The target is the crossover junction endodeoxyribonuclease RuvC from Planctomycetota.

Target sequence: MRILGIDPGLRRTGYACVKINARGGEPTLVEAGVLRIATTGPLHARLLQIRTELLEVLADLKPDHAAVETLFSHVKHAQTAIIMGHARGVLLTTMAEKKLLITEFAPKEVKRAVTGNGNATKEQVRRAVMAQCGLRTLKGPHDASDAIAIALTAARRLALDSTSR

Starting binder sequence: PPLTPEERAREIFDEYFAIGPFAQRRLREVLKEEGFTDADVERYIRQFEEEDERDPGRYLRDR

The predicted pose of the binder on its target:
Amino acid sequence: MRILGIDPGLRRTGYACVKINARGGEPTLVEAGVLRIATTGPLHARLLQIRTELLEVLADLKPDHAAVETLFSHVKHAQTAIIMGHARGVLLTTMAEKKLLITEFAPKEVKRAVTGNGNATKEQVRRAVMAQCGLRTLKGPHDASDAIAIALTAARRLALDSTSR
Amino acid sequence: PPLTPEERAREIFDEYFAIGPFAQRRLREVLKEEGFTDADVERYIRQFEEEDERDPGRYLRDR
Repeated sequence: MRILGIDPGLRRTGYACVKINARGGEPTLVEAGVLRIATTGPLHARLLQIRTELLEVLADLKPDHAAVETLFSHVKHAQTAIIMGHARGVLLTTMAEKKLLITEFAPKEVKRAVTGNGNATKEQVRRAVMAQCGLRTLKGPHDASDAIAIALTAARRLALDSTSR
Repeated sequence: PPLTPEERAREIFDEYFAIGPFAQRRLREVLKEEGFTDADVERYIRQFEEEDERDPGRYLRDR
């Protein structure tokens, strides 16, 4: 079973794919990367690129489930929230068209699932992700830690649900 | 001043984190689309990975 975690954004959208055994076991990181998004041009073209890039990811990684964070946040600027909503809508629509089961998590849920602390800092989440995936480094100023954390949260929830059925 | 080719390649490398074979192929494709030759792409990726191994805390200090 493969779970795709998505960290939406019109400027940067991160993704991570983790694998779990249907009978349990520790989740393992399969892939993590970034969707290529045009830095210029009209909004509709940038949104089409997000869709095109996601379709390539889905075709290659073939996940069974997708996970995203809820959009509700303490975003200070309405314009930023609107732009993120556009990107998130395209990602959700594309994944639904491909028949992925989609689960949403609150940011505090993700932080608690990965660190044990719903108020964890980004650095605490990053270090927890590195430890759990056996990663020595996570490069770049915009790294995969949030997407990986989302995927791990979903993997653990689905592992618990499979043992309860 | 304009970025050197190496500096441009480093910016792209830093922006496109790549774990796993699919993501690594995408990083190489992005560099080729930016005009780097196949030889330069492999040389820069190897160089940057070695630099990061020698200084694994580099990204933490800049955050």

All structures and outcomes here are computed predictions, untested by experiment.

The first step makes two mutations in the binder: F to W at position 17 and A to F at position 23. Loop residue F17 rests against target A32, G33, V34, K139, H142, D143 and A144, while A23, in helix 2, hydrogen-bonds through its backbone to target E31. The predicted outcome for binding is a large decline, so the starting design remains the running best. The variant cannot be placed reliably on the target. Added bulk may be responsible, but this step cannot separate the two mutations.

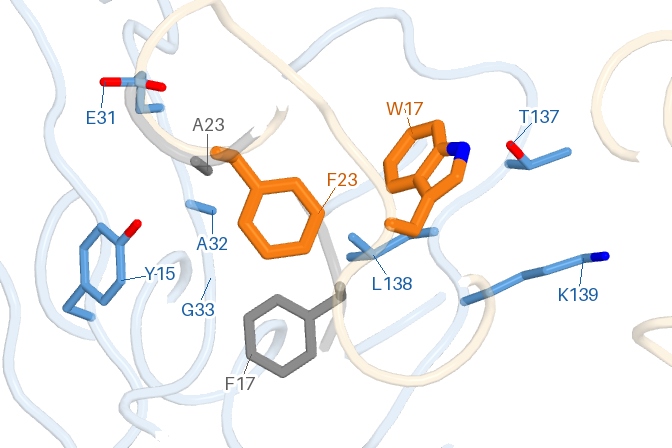
F to W at position 17 and A to F at position 23, with old side chains gray, new ones orange, and target residues including E31, A32 and K139 blue. These views use one predicted model apiece and draw its polar contacts as dashes; only those that persist from model to model count as bonds in the text.

The next step changes F to P at position 17, removing that same broadly contacting aromatic ring. Predicted binding improves, and this becomes the running best. P17 keeps only target V34 and A144, and binder E15 and Y59 lose some packing. The contacts do not explain the gain, though proline may stiffen the loop in a useful shape.

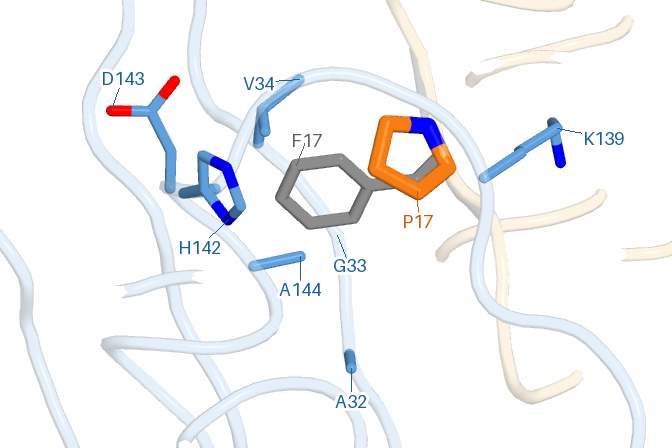
F to P at position 17, with target residues including V34, K139 and A144.

In helix 4, Y to N at position 59 replaces a ring lying against target K139. This seems neutral in the prediction and is not kept. N59 only grazes target R126 and K139, suggesting that the ring's packing is dispensable.

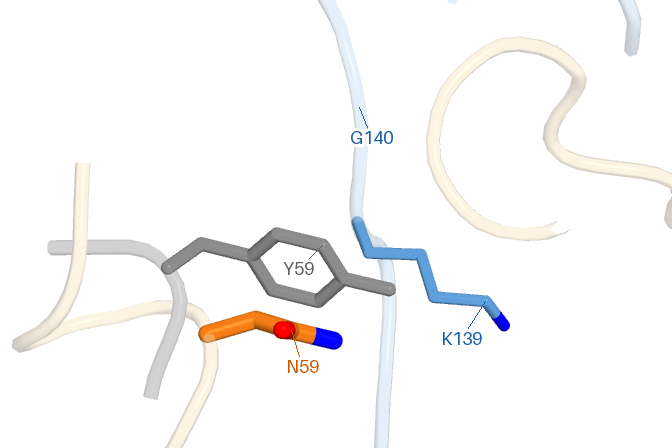
Y to N at position 59, with target K139 and G140.

A charge is reversed in binder helix 3: E to R at position 53, where the glutamate forms a salt bridge with target R136. The computed outcome is essentially no change, and the glutamate stays. The arginine finds no lasting partner, so the original bridge probably contributes little.

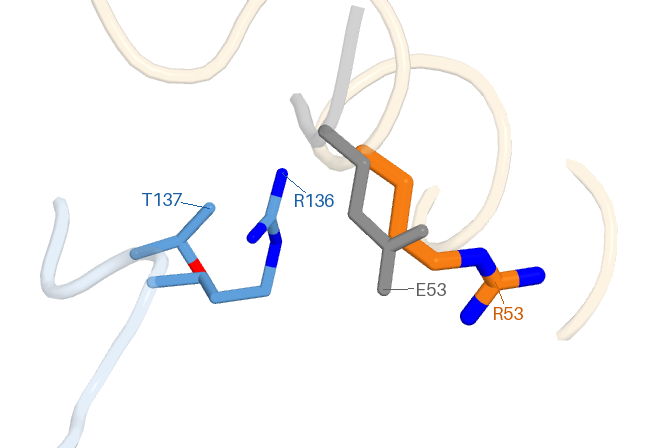
E to R at position 53, with target R136 and T137.

F to Q at position 22 alters a helix 2 residue that nestles against target Y15, E56, V57 and D60 and hydrogen-bonds through its backbone to target E31. Relative to the running best, the variant reduces predicted binding and is dropped. Q22 keeps the hydrogen bond but packs only against target E31 and D60. A flexible, polar side chain probably covers this partly nonpolar patch less well.

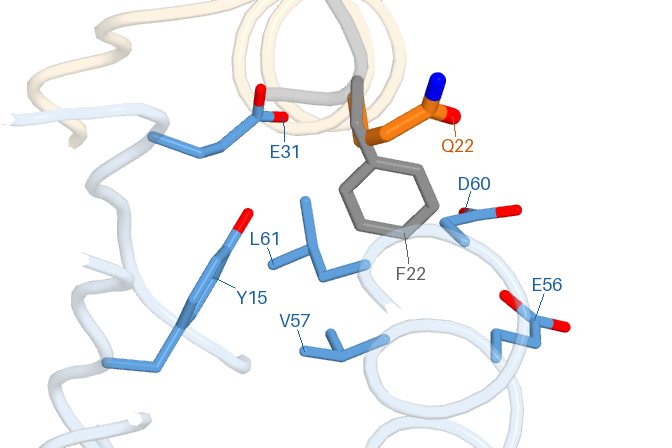
F to Q at position 22, with target residues including Y15, E31, V57 and D60.

Next comes A to K at position 23, whose backbone also bonds to target E31. This seems to hurt modelled binding badly, and the alanine stays. No dependable bound arrangement emerges. Although lysine could in principle pair with that glutamate, there may be too little room for a long side chain.

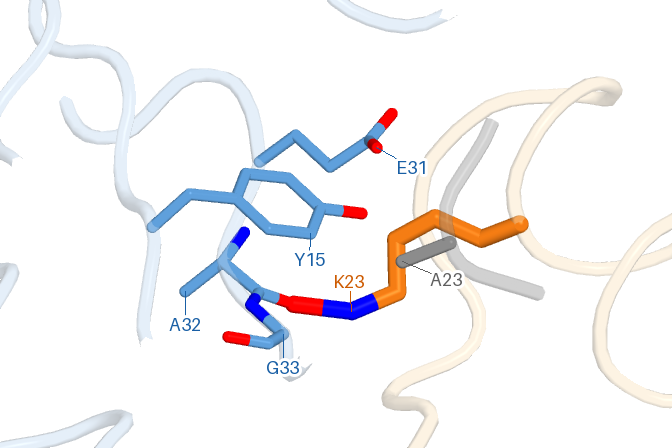
A to K at position 23, with target Y15, E31, A32 and G33.

The neighboring residue is changed, Q to R at position 24, where the glutamine has no persistent target contact. The predicted outcome is about the same, so the running best stands. R24 also finds no partner and probably faces solvent. Elsewhere, binder D52 gains a salt bridge to target K139, while binder R10 brings a like charge near that lysine.

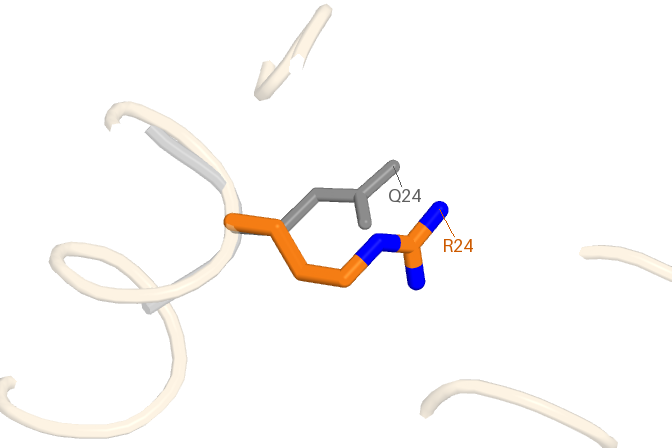
Q to R at position 24, with no target residue near enough to draw.

F to Y at position 13 adds a hydroxyl to a helix 1 ring that leans on target K139. This does essentially nothing to predicted binding and is not retained. Y13 keeps the packing and adds a hydrogen bond to the lysine, which may merely replace one made with water.

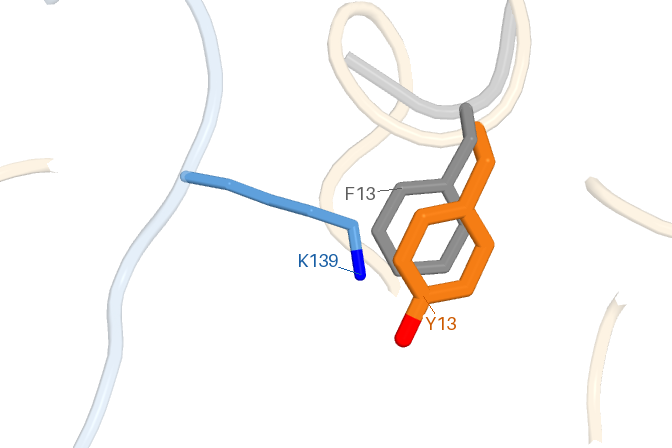
F to Y at position 13, with target K139.

In the loop after helix 1, A to L at position 18 enlarges a residue that only brushes target A32 and K139. The prediction is much poorer binding, and A18 stays. The variant has no reliable placement, perhaps because leucine crowds the loop against the target. Light contact need not mean spare room.

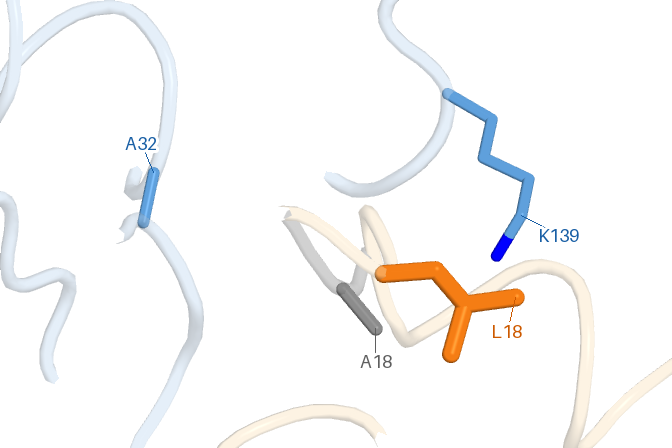
A to L at position 18, with target A32 and K139.

Another mutation is made in this loop: G to V at position 20, which skims target V30 and E31. The computed outcome is a steep decline, so the glycine remains. Again no convincing complex forms. Glycine fits tight spaces and allows backbone angles that branched valine resists, and either property could matter here.

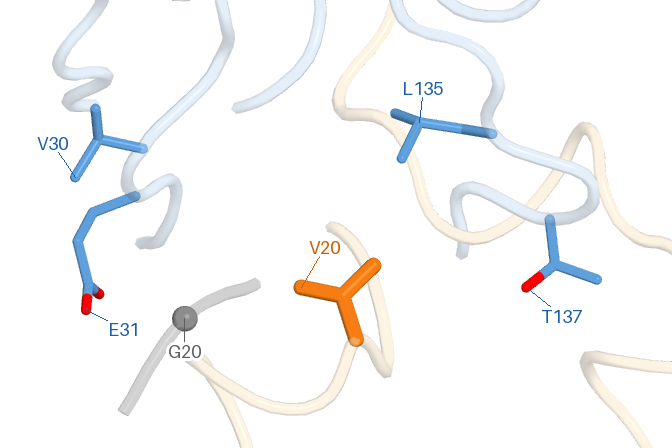
G to V at position 20, with the variant laid onto the earlier design's pose beside target V30, E31, L135 and T137.

E to D at position 53 shortens the binder side chain that pairs with target R136, preserving its charge. Predicted binding stays level with the running best, which is retained. D53 hardly reaches the arginine, while binder D52 gains a bridge to target K139. As with the charge reversal, the pairing with R136 appears optional.

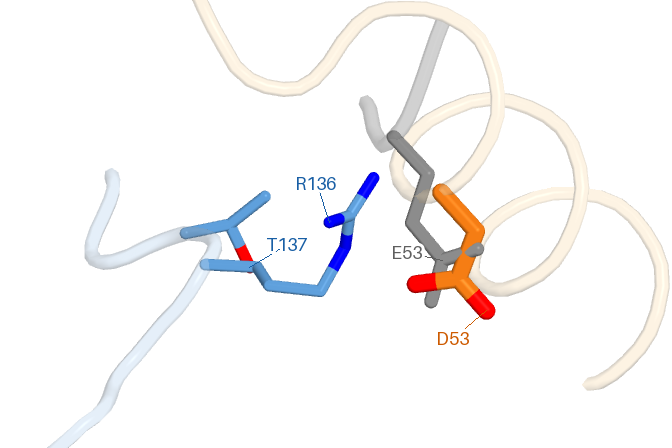
E to D at position 53, with target R136 and T137.

Back in helix 1, D to L at position 14 replaces a residue in glancing contact with target K139, G140 and P141. It looks neutral for modelled binding and is left behind. L14 settles against K139, but covering more of a flexible lysine apparently brings little net benefit.

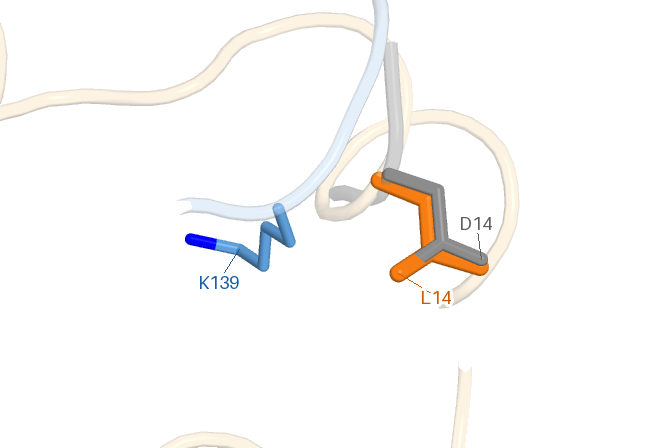
D to L at position 14, with target K139.

The following step makes P to W at position 17, where proline touches target V34 and A144. The predicted outcome is a large decline, and the proline stays. W17 lies against target L138 and K139 instead. Since phenylalanine and proline both reach the original site, tryptophan may simply be too large for it, which could also account for the first step's result.

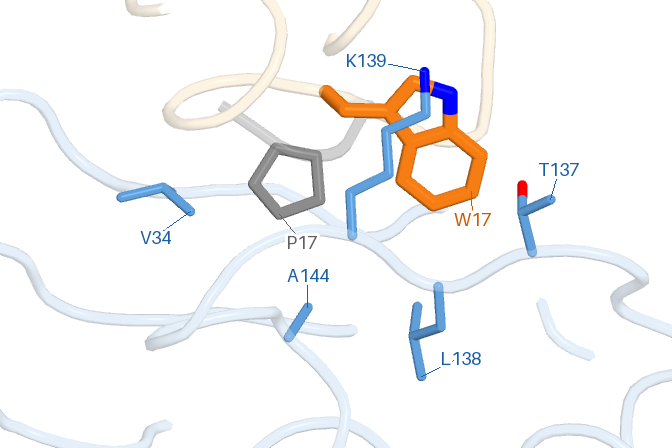
P to W at position 17, with target residues including V34, L138, K139 and A144.

E to R at position 29 reverses the charge of a helix 2 residue with no regular target partner. The variant improves predicted binding and becomes the running best. R29 forms salt bridges with target E53 and E56, so the likely benefit is replacing a negative charge near an acidic helix with a complementary one. Other contacts shift too: binder D14 and E15 gain packing on target K139 and P141, respectively, while binder F13, P17 and F22 lose it on target K139, A144 and Y15.

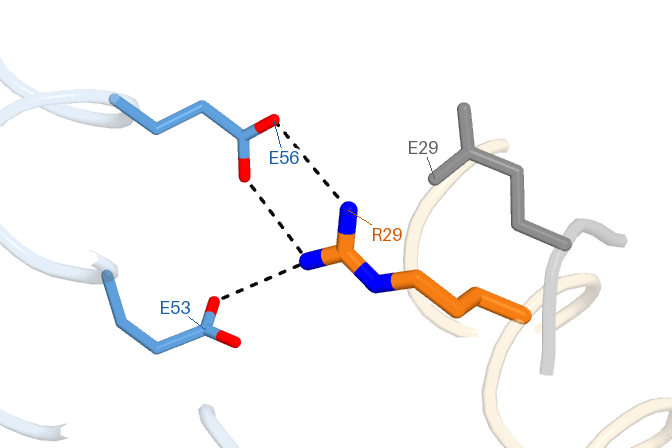
E to R at position 29, with target E53 and E56.

G to D at position 57 adds a charge in the loop before helix 4, where the glycine makes no sustained target contact. This seems neutral in the prediction and is not adopted. D57 also stays unengaged, and small contact shifts elsewhere apparently add up to little.

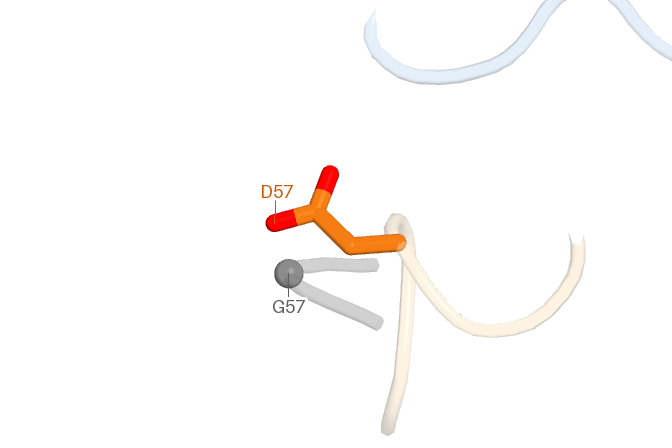
G to D at position 57, with the old binder laid onto the new pose and no target residue near enough to draw.

A mutation is made in the loop after helix 1: Y to K at position 16, whose ring lies across target R12, V34 and R36. The computed outcome is a sharp decline, and the tyrosine stays. K16 hydrogen-bonds to the backbone of target V34, but the ring's packing is gone, and neighboring binder residues lose contacts too. Lysine probably suits this site poorly because it lacks a flat face and brings positive charge near two arginines.

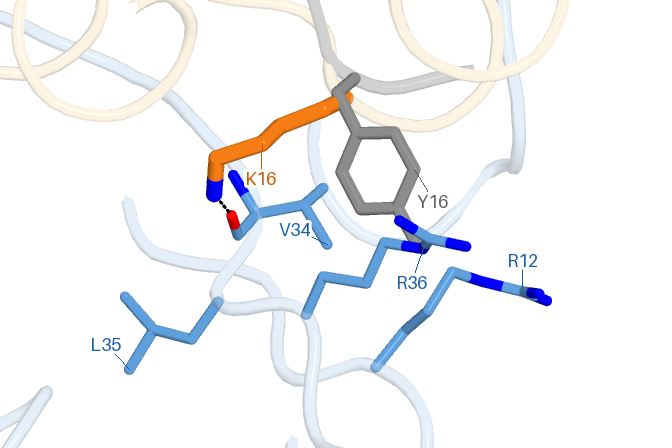
Y to K at position 16, with target R12, V34, L35 and R36.

D to N at position 55 is now paired with G to D at position 57. Neither original loop residue holds a stable target contact. The pair improves predicted binding over the running best, and both are kept. N55 only brushes target K139, but D57 forms a salt bridge with target R126, hydrogen-bonds to the backbone of target L138 and packs against K139. Removing the nearby negative charge may let the loop present D57, which had no effect alone. The mutation at position 55 is never tried singly, however, so its own share is unknown.

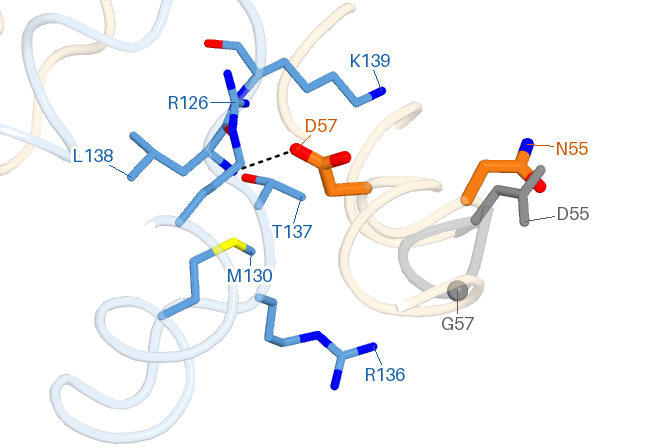
D to N at position 55 and G to D at position 57, with the old binder laid onto the new pose near target residues including R126, L138 and K139.

The overall best design carries P17, R29, N55 and D57. It is predicted to bind far better than the start, and its interface is modelled with confidence.

Final binder sequence: PPLTPEERAREIFDEYPAIGPFAQRRLRRVLKEEGFTDADVERYIRQFEEEDERNPDRYLRDR

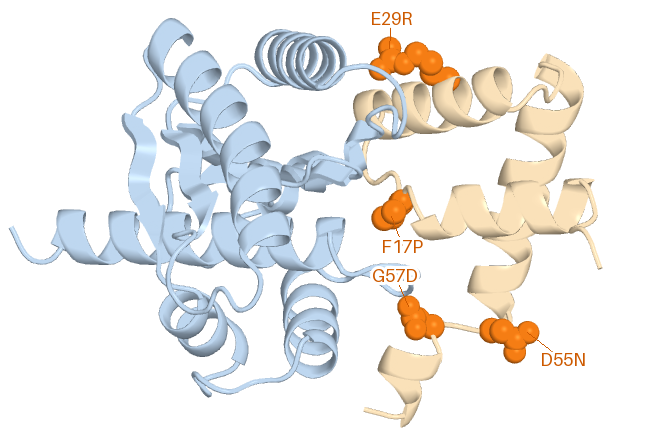
The whole final complex, with the target pale blue, the binder pale orange and side chains that differ from the start as orange spheres.

The predictions favor a compact binder loop fitted against the target strand around A32 and V34. In that loop, they prefer an aromatic ring at position 16, proline over phenylalanine at 17, and small residues at 18 and 20. Binder I19, never varied, adds nonpolar packing on target L29, A32 and L135 and a backbone hydrogen bond to A32.

In helix 2, they favor an aromatic residue at position 22 and a small one at 23, both bonding through their backbones to target E31. Arginine at 29 joins binder R25 and R26 in facing the acidic patch of target E53, E56 and D60. In the later loop, neutral N55 together with acidic D57 suits the region around target R126 and K139.

The mutations tried at binder positions 13, 14, 24, 53 and 59 make little predicted difference. What the predictions warn against is tryptophan at 17, added bulk at 18, 20 or 23, and trading the rings at 16 or 22 for flexible polar or charged side chains.